Scientist: A tryptophan on one strand stands out at this site, among glutamates, valines and leucines. The target is a cupin from Betaproteobacteria: MTTQGFVASHAKDARFERGLRSFFEYRDLGIHEATQGRVAAHVIRAAGGAAFLSQPHLHRTAFQLVYVLKGWIEFEYEGQGVVRLEAGSCVYQPPGIRHQELGHSDNVELFEVVLPGDFKTEEVSSVNP

The starting binder is a nanobody, numbered sequentially along its chain: QVQLQESGGGLVQAGGSLRLSCKASGILFSDYLTTWYRQAPGKERELVALIFTDGTTNTVDSVKGRFTISRDNVQNTVYLEMNNLKPEDTAVYYCNAKAPNEPDSYWGQGTQVTVSS

How do they meet?

Colleague: The structures are computed rather than measured, and so is every effect, which comes from comparing predicted interfaces. The binder's CDR2 lies against the target's W72, E74 and L102 and the loop around L53, while CDR3 runs along the strand carrying V82 and R84. Each mutant is compared with the incumbent, the best design so far.

Scientist: What does L50F/F52D do in CDR2?

Colleague: The modelled interface deteriorates sharply, and no reliable pose emerges. Originally the binder's L50 rests on the target's L102, and its F52 covers the target's W72, E74, L102 and G103. Aspartate would put a negative charge near E74, and phenylalanine may crowd position 50, but the two effects cannot be separated. The starting design stays.

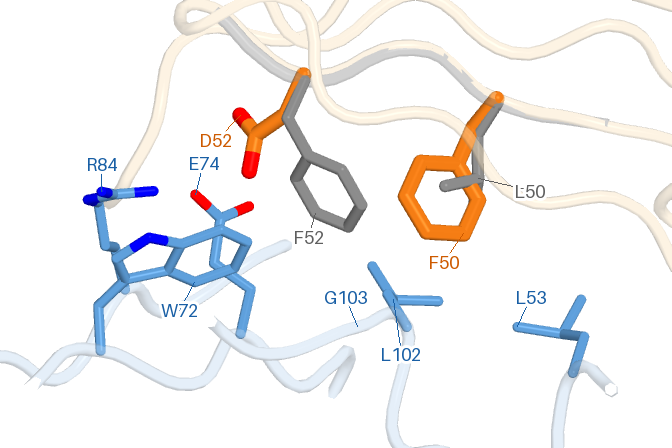
L50F/F52D laid onto the earlier pose near the target's W72, E74 and L102, with old side chains gray, new ones orange and target residues blue. Dashes in these pictures mark polar contacts in a single prediction; only those that persist from model to model count as bonds in the text.

Scientist: And E102V, in CDR3?

Colleague: That mutant is more likely to bind, by the model, and becomes the incumbent. Both side chains only graze the target's Q80, G81 and V82, so direct packing explains little. Elsewhere, the binder's D54 gains a salt bridge with R84 and its K98 reaches E76, although L33 loses touch with V82. Shedding a negative charge may help beside this partly acidic surface.

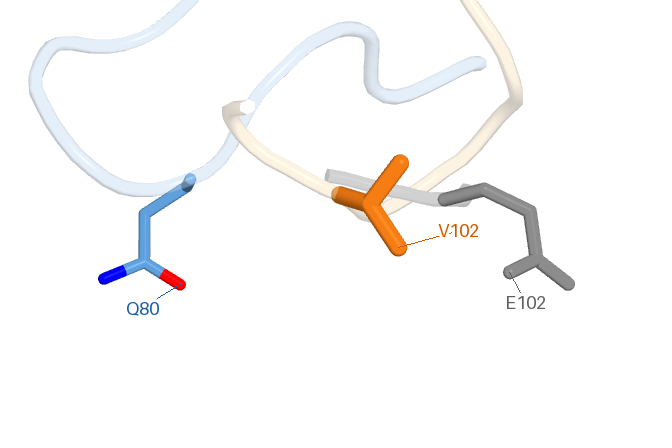
E102V beside the target's Q80.

Scientist: What about K98R?

Colleague: It is expected to reduce affinity greatly, so lysine stays. K98 lies against the target's E76 and V82, whereas with arginine the model cannot place the binder with confidence. The charge is the same, which suggests that the broad guanidinium group fits poorly where a slender lysine fits well.

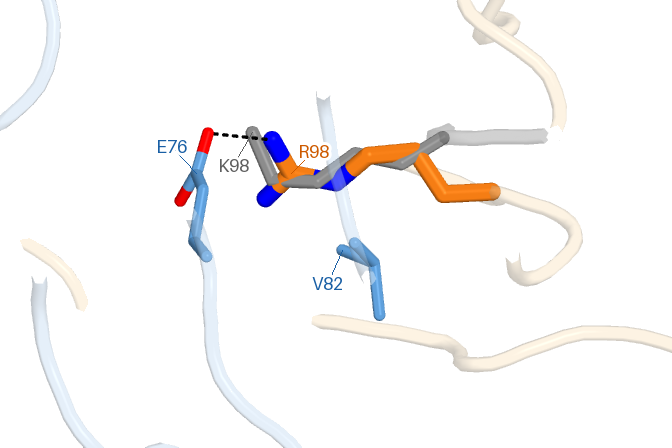
K98R with the target's E76 and V82.

Scientist: How does T59I/V102I fare?

Colleague: The modelled interface is essentially unchanged, and neither mutation is kept. The binder's T59 only brushes the target's F52 and L53, while I59 makes a backbone hydrogen bond with L53, which needs no particular side chain. I102, like valine, makes just glancing contact around Q80.

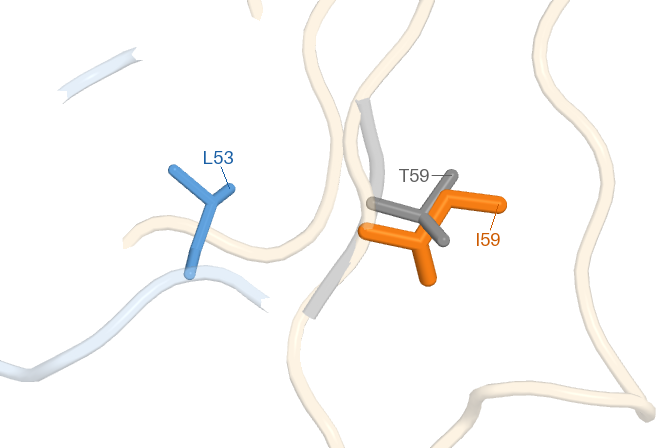
T59I next to the target's L53.

Scientist: What happens with P100Y?

Colleague: The modelled interface improves greatly, making this the new incumbent. Proline hardly reaches the target's V82. Tyrosine hydrogen-bonds to E74 and lies against E74, V82 and R84, so its ring and polar hydroxyl seem well matched to a patch that mixes charge with nonpolar surface. The binder's A99 also gains a backbone hydrogen bond with V82, and its L33 settles against the target's V82 and L102.

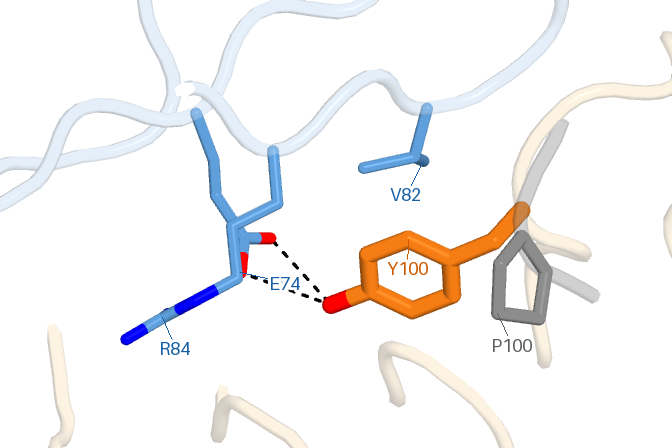
P100Y among the target's E74, V82 and R84.

Scientist: And P103A, further along that loop?

Colleague: Predicted affinity hardly moves, so proline is retained. Either residue sits against the target's G79, suggesting that this small contact does not depend on the proline ring.

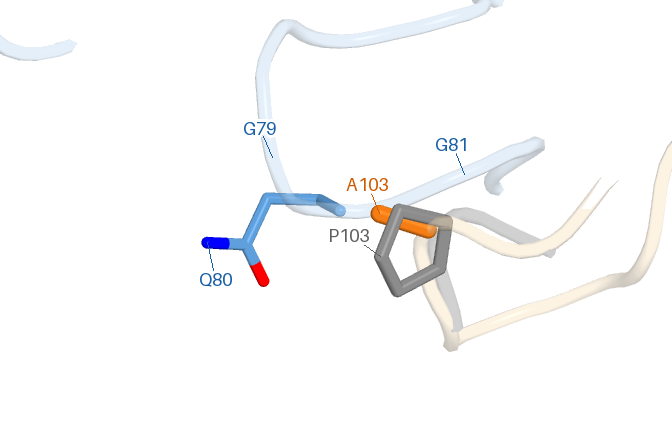
P103A near the target's G79, Q80 and G81.

Scientist: What does L50Y do?

Colleague: By the model, the mutant is far less likely to bind, and it is dropped. The binder's L50 nestles against the target's L53 and L102, but tyrosine yields no trustworthy pose. The space between those leucines is probably too tight for an aromatic ring, which would also fit the result for L50F/F52D.

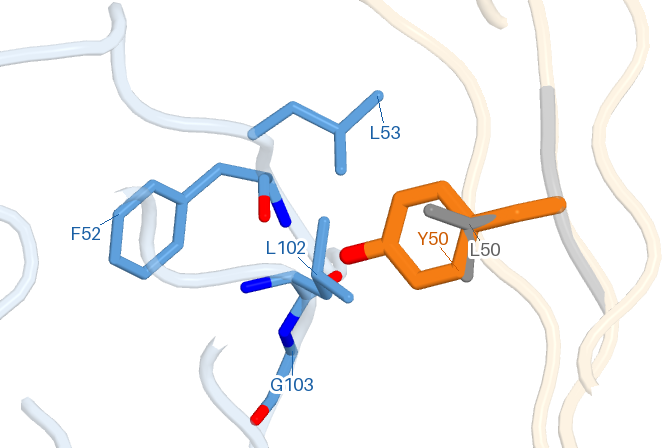
L50Y laid onto the earlier pose, with the target's F52, L53, L102 and G103.

Scientist: How about Y100R?

Colleague: That is expected to reduce affinity, and tyrosine stays. Arginine forms a salt bridge with the target's E74, but it also brings a positive charge close to R84 and gives up tyrosine's packing on E74 and V82. Backbone hydrogen bonds from the binder's A99 to V82 and its V102 to Q80 disappear too. One salt bridge apparently cannot make up for the repulsion and the looser CDR3.

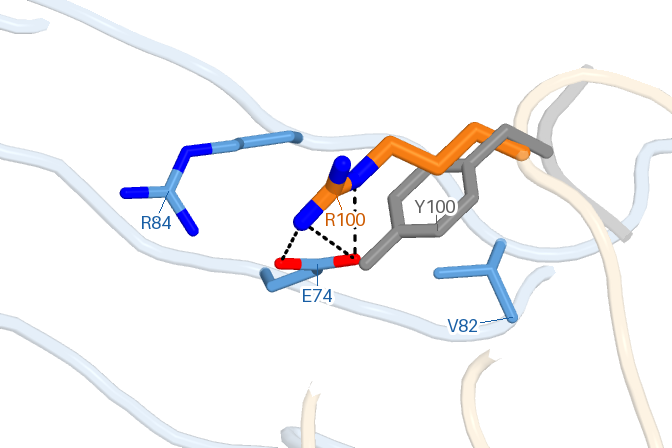
Y100R with the target's E74, V82 and R84.

Scientist: What comes of F52L on the binder?

Colleague: The modelled interface improves, and this mutant takes over as the incumbent. Leucine keeps the contacts with the target's W72 and E74 while giving up those with L102 and G103. Meanwhile the binder's N58 and T59 each gain a hydrogen bond to the backbone of L53. A smaller hydrophobic side chain may let CDR2 settle better against that loop.

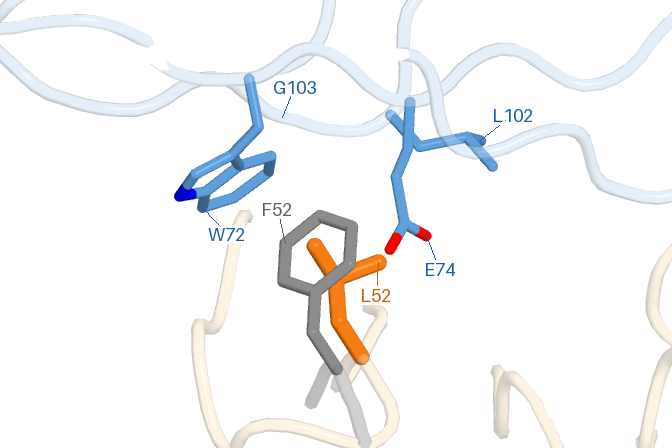
The binder's F52L against the target's W72, E74, L102 and G103.

Scientist: And N58L?

Colleague: The mutant is less likely to bind, by the model, so asparagine remains. N58 hydrogen-bonds to the backbone of the target's L53 and L102, besides resting on L53. Leucine preserves the packing, but its side chain cannot make either bond, and the neighbouring T59 loses its own bond to L53. Despite the leucines around it, this spot seems to need a polar partner for exposed backbone.

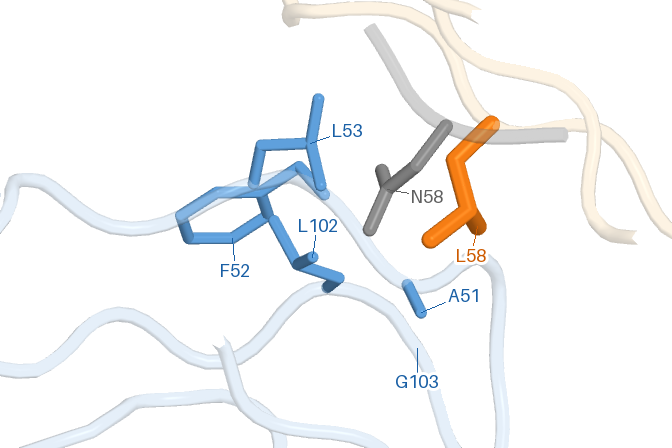
N58L near the target's F52, L53 and L102.

Scientist: What does L33I do in CDR1?

Colleague: It makes no real difference to predicted affinity, and the incumbent stands. Leucine touches the target's V82 and L102, isoleucine only V82. The binder's Y100 gains packing on R84 while D54 loses its salt bridge there, so the changes may roughly cancel.

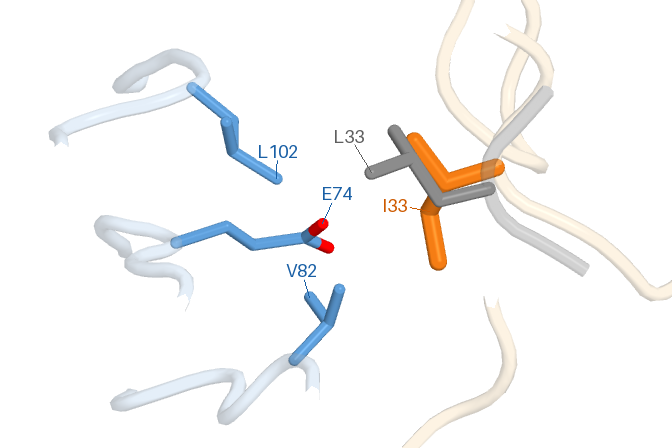
L33I with the target's E74, V82 and L102.

Scientist: What about V102D?

Colleague: The modelled interface deteriorates, and valine is kept. Both residues make the same backbone hydrogen bond with the target's Q80, so the contacts do not explain it. Since valine also outperforms glutamate here, I infer that negative charge is unwelcome at this position.

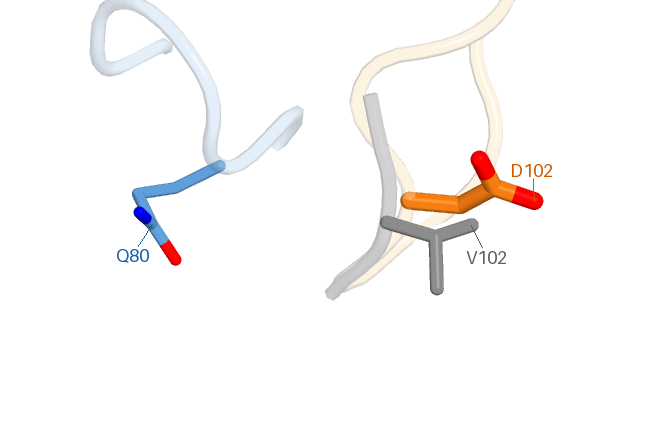
V102D beside the target's Q80.

Scientist: How does L33I/L50V turn out?

Colleague: It is expected to enhance affinity, and both mutations enter the incumbent. I33 again touches only the target's V82, while V50 keeps leucine's contacts with L53 and L102. As with L33I alone, Y100 gains packing on R84 and D54 loses its salt bridge, but now the binder's P103 also reaches Q80 and its E44 rests on S125. Because L33I alone is neutral, the gain points to L50V, at least alongside I33. Valine plausibly fills a tight space with less crowding.

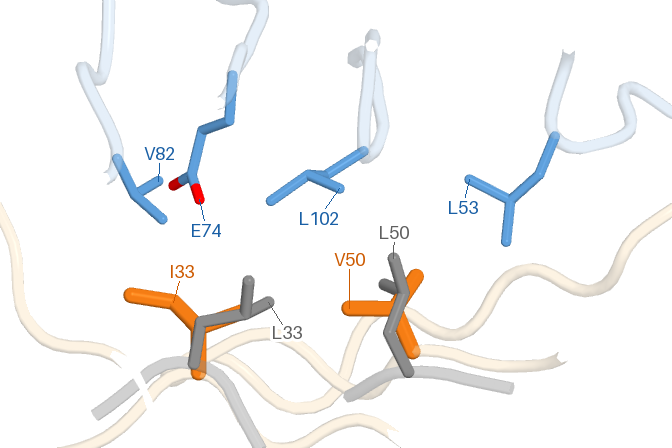
L33I/L50V with the target's L53, E74, V82 and L102.

Scientist: And N101G?

Colleague: By the model, binding is about as likely as before, so asparagine stays. Glycine makes the same backbone hydrogen bond with the target's V82, and the binder's D54 regains its salt bridge with R84 without evident benefit. Position 101 appears to contribute mainly through its backbone.

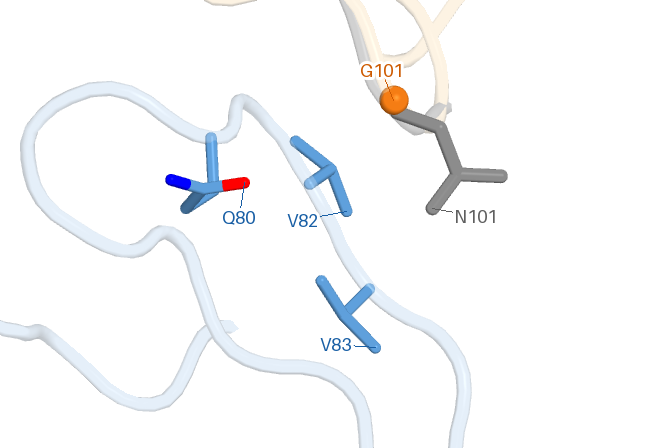
N101G along the target's Q80, V82 and V83.

Scientist: What is the effect of N58V/A99F?

Colleague: The pair is expected to reduce affinity and is not carried forward. Valine still lies against the target's F52 and L53 but loses asparagine's hydrogen bond to the backbone of L102. F99, like alanine, merely skims G81 and V82. The lost bond echoes N58L, though phenylalanine could share the blame.

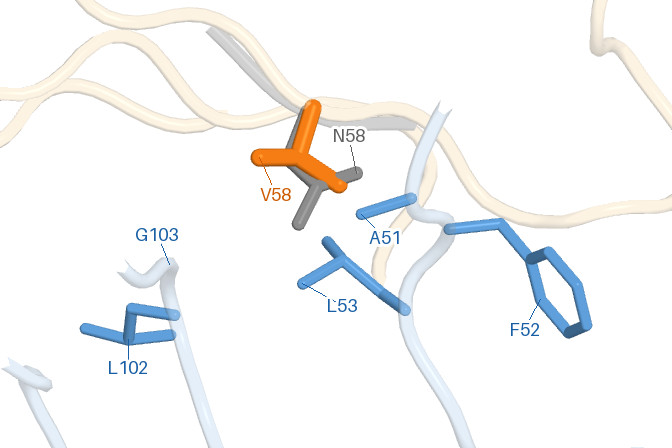
N58V near the target's F52, L53 and L102.

Scientist: Which design is best overall?

Colleague: The one carrying L33I/L50V/F52L/P100Y/E102V, which has a confidently modelled interface and is far more likely to bind than the start, by the model: QVQLQESGGGLVQAGGSLRLSCKASGILFSDYITTWYRQAPGKERELVAVILTDGTTNTVDSVKGRFTISRDNVQNTVYLEMNNLKPEDTAVYYCNAKAYNVPDSYWGQGTQVTVSS

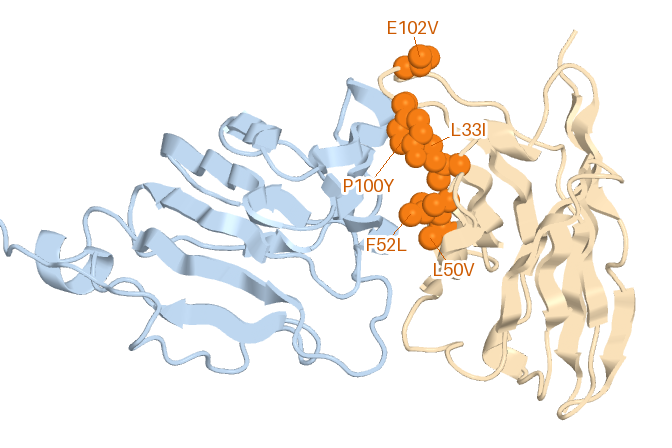
The final complex, with the target pale blue, the binder pale orange and the side chains that differ from the start as orange spheres.

Scientist: So what does this target want from a binder?

Colleague: The predictions favor tyrosine at binder position 100, spanning the target's E74, V82 and R84, and lysine at 98, which forms a salt bridge with E76 in the final design. CDR3 also pairs with the V82 strand through its backbone. In CDR2 they favor modest hydrophobic side chains, with valine at 50 against the target's L53 and L102 and leucine at 52 against W72 and E74, plus asparagine at 58 to bond with the target's backbone. Binder positions 33, 59, 101 and 103 seem tolerant of the changes tried, and 102 suits a small, uncharged branched residue. The predictions argue against aromatic rings at 50, arginine at 98 or 100, a nonpolar side chain at 58 and an acidic one at 102.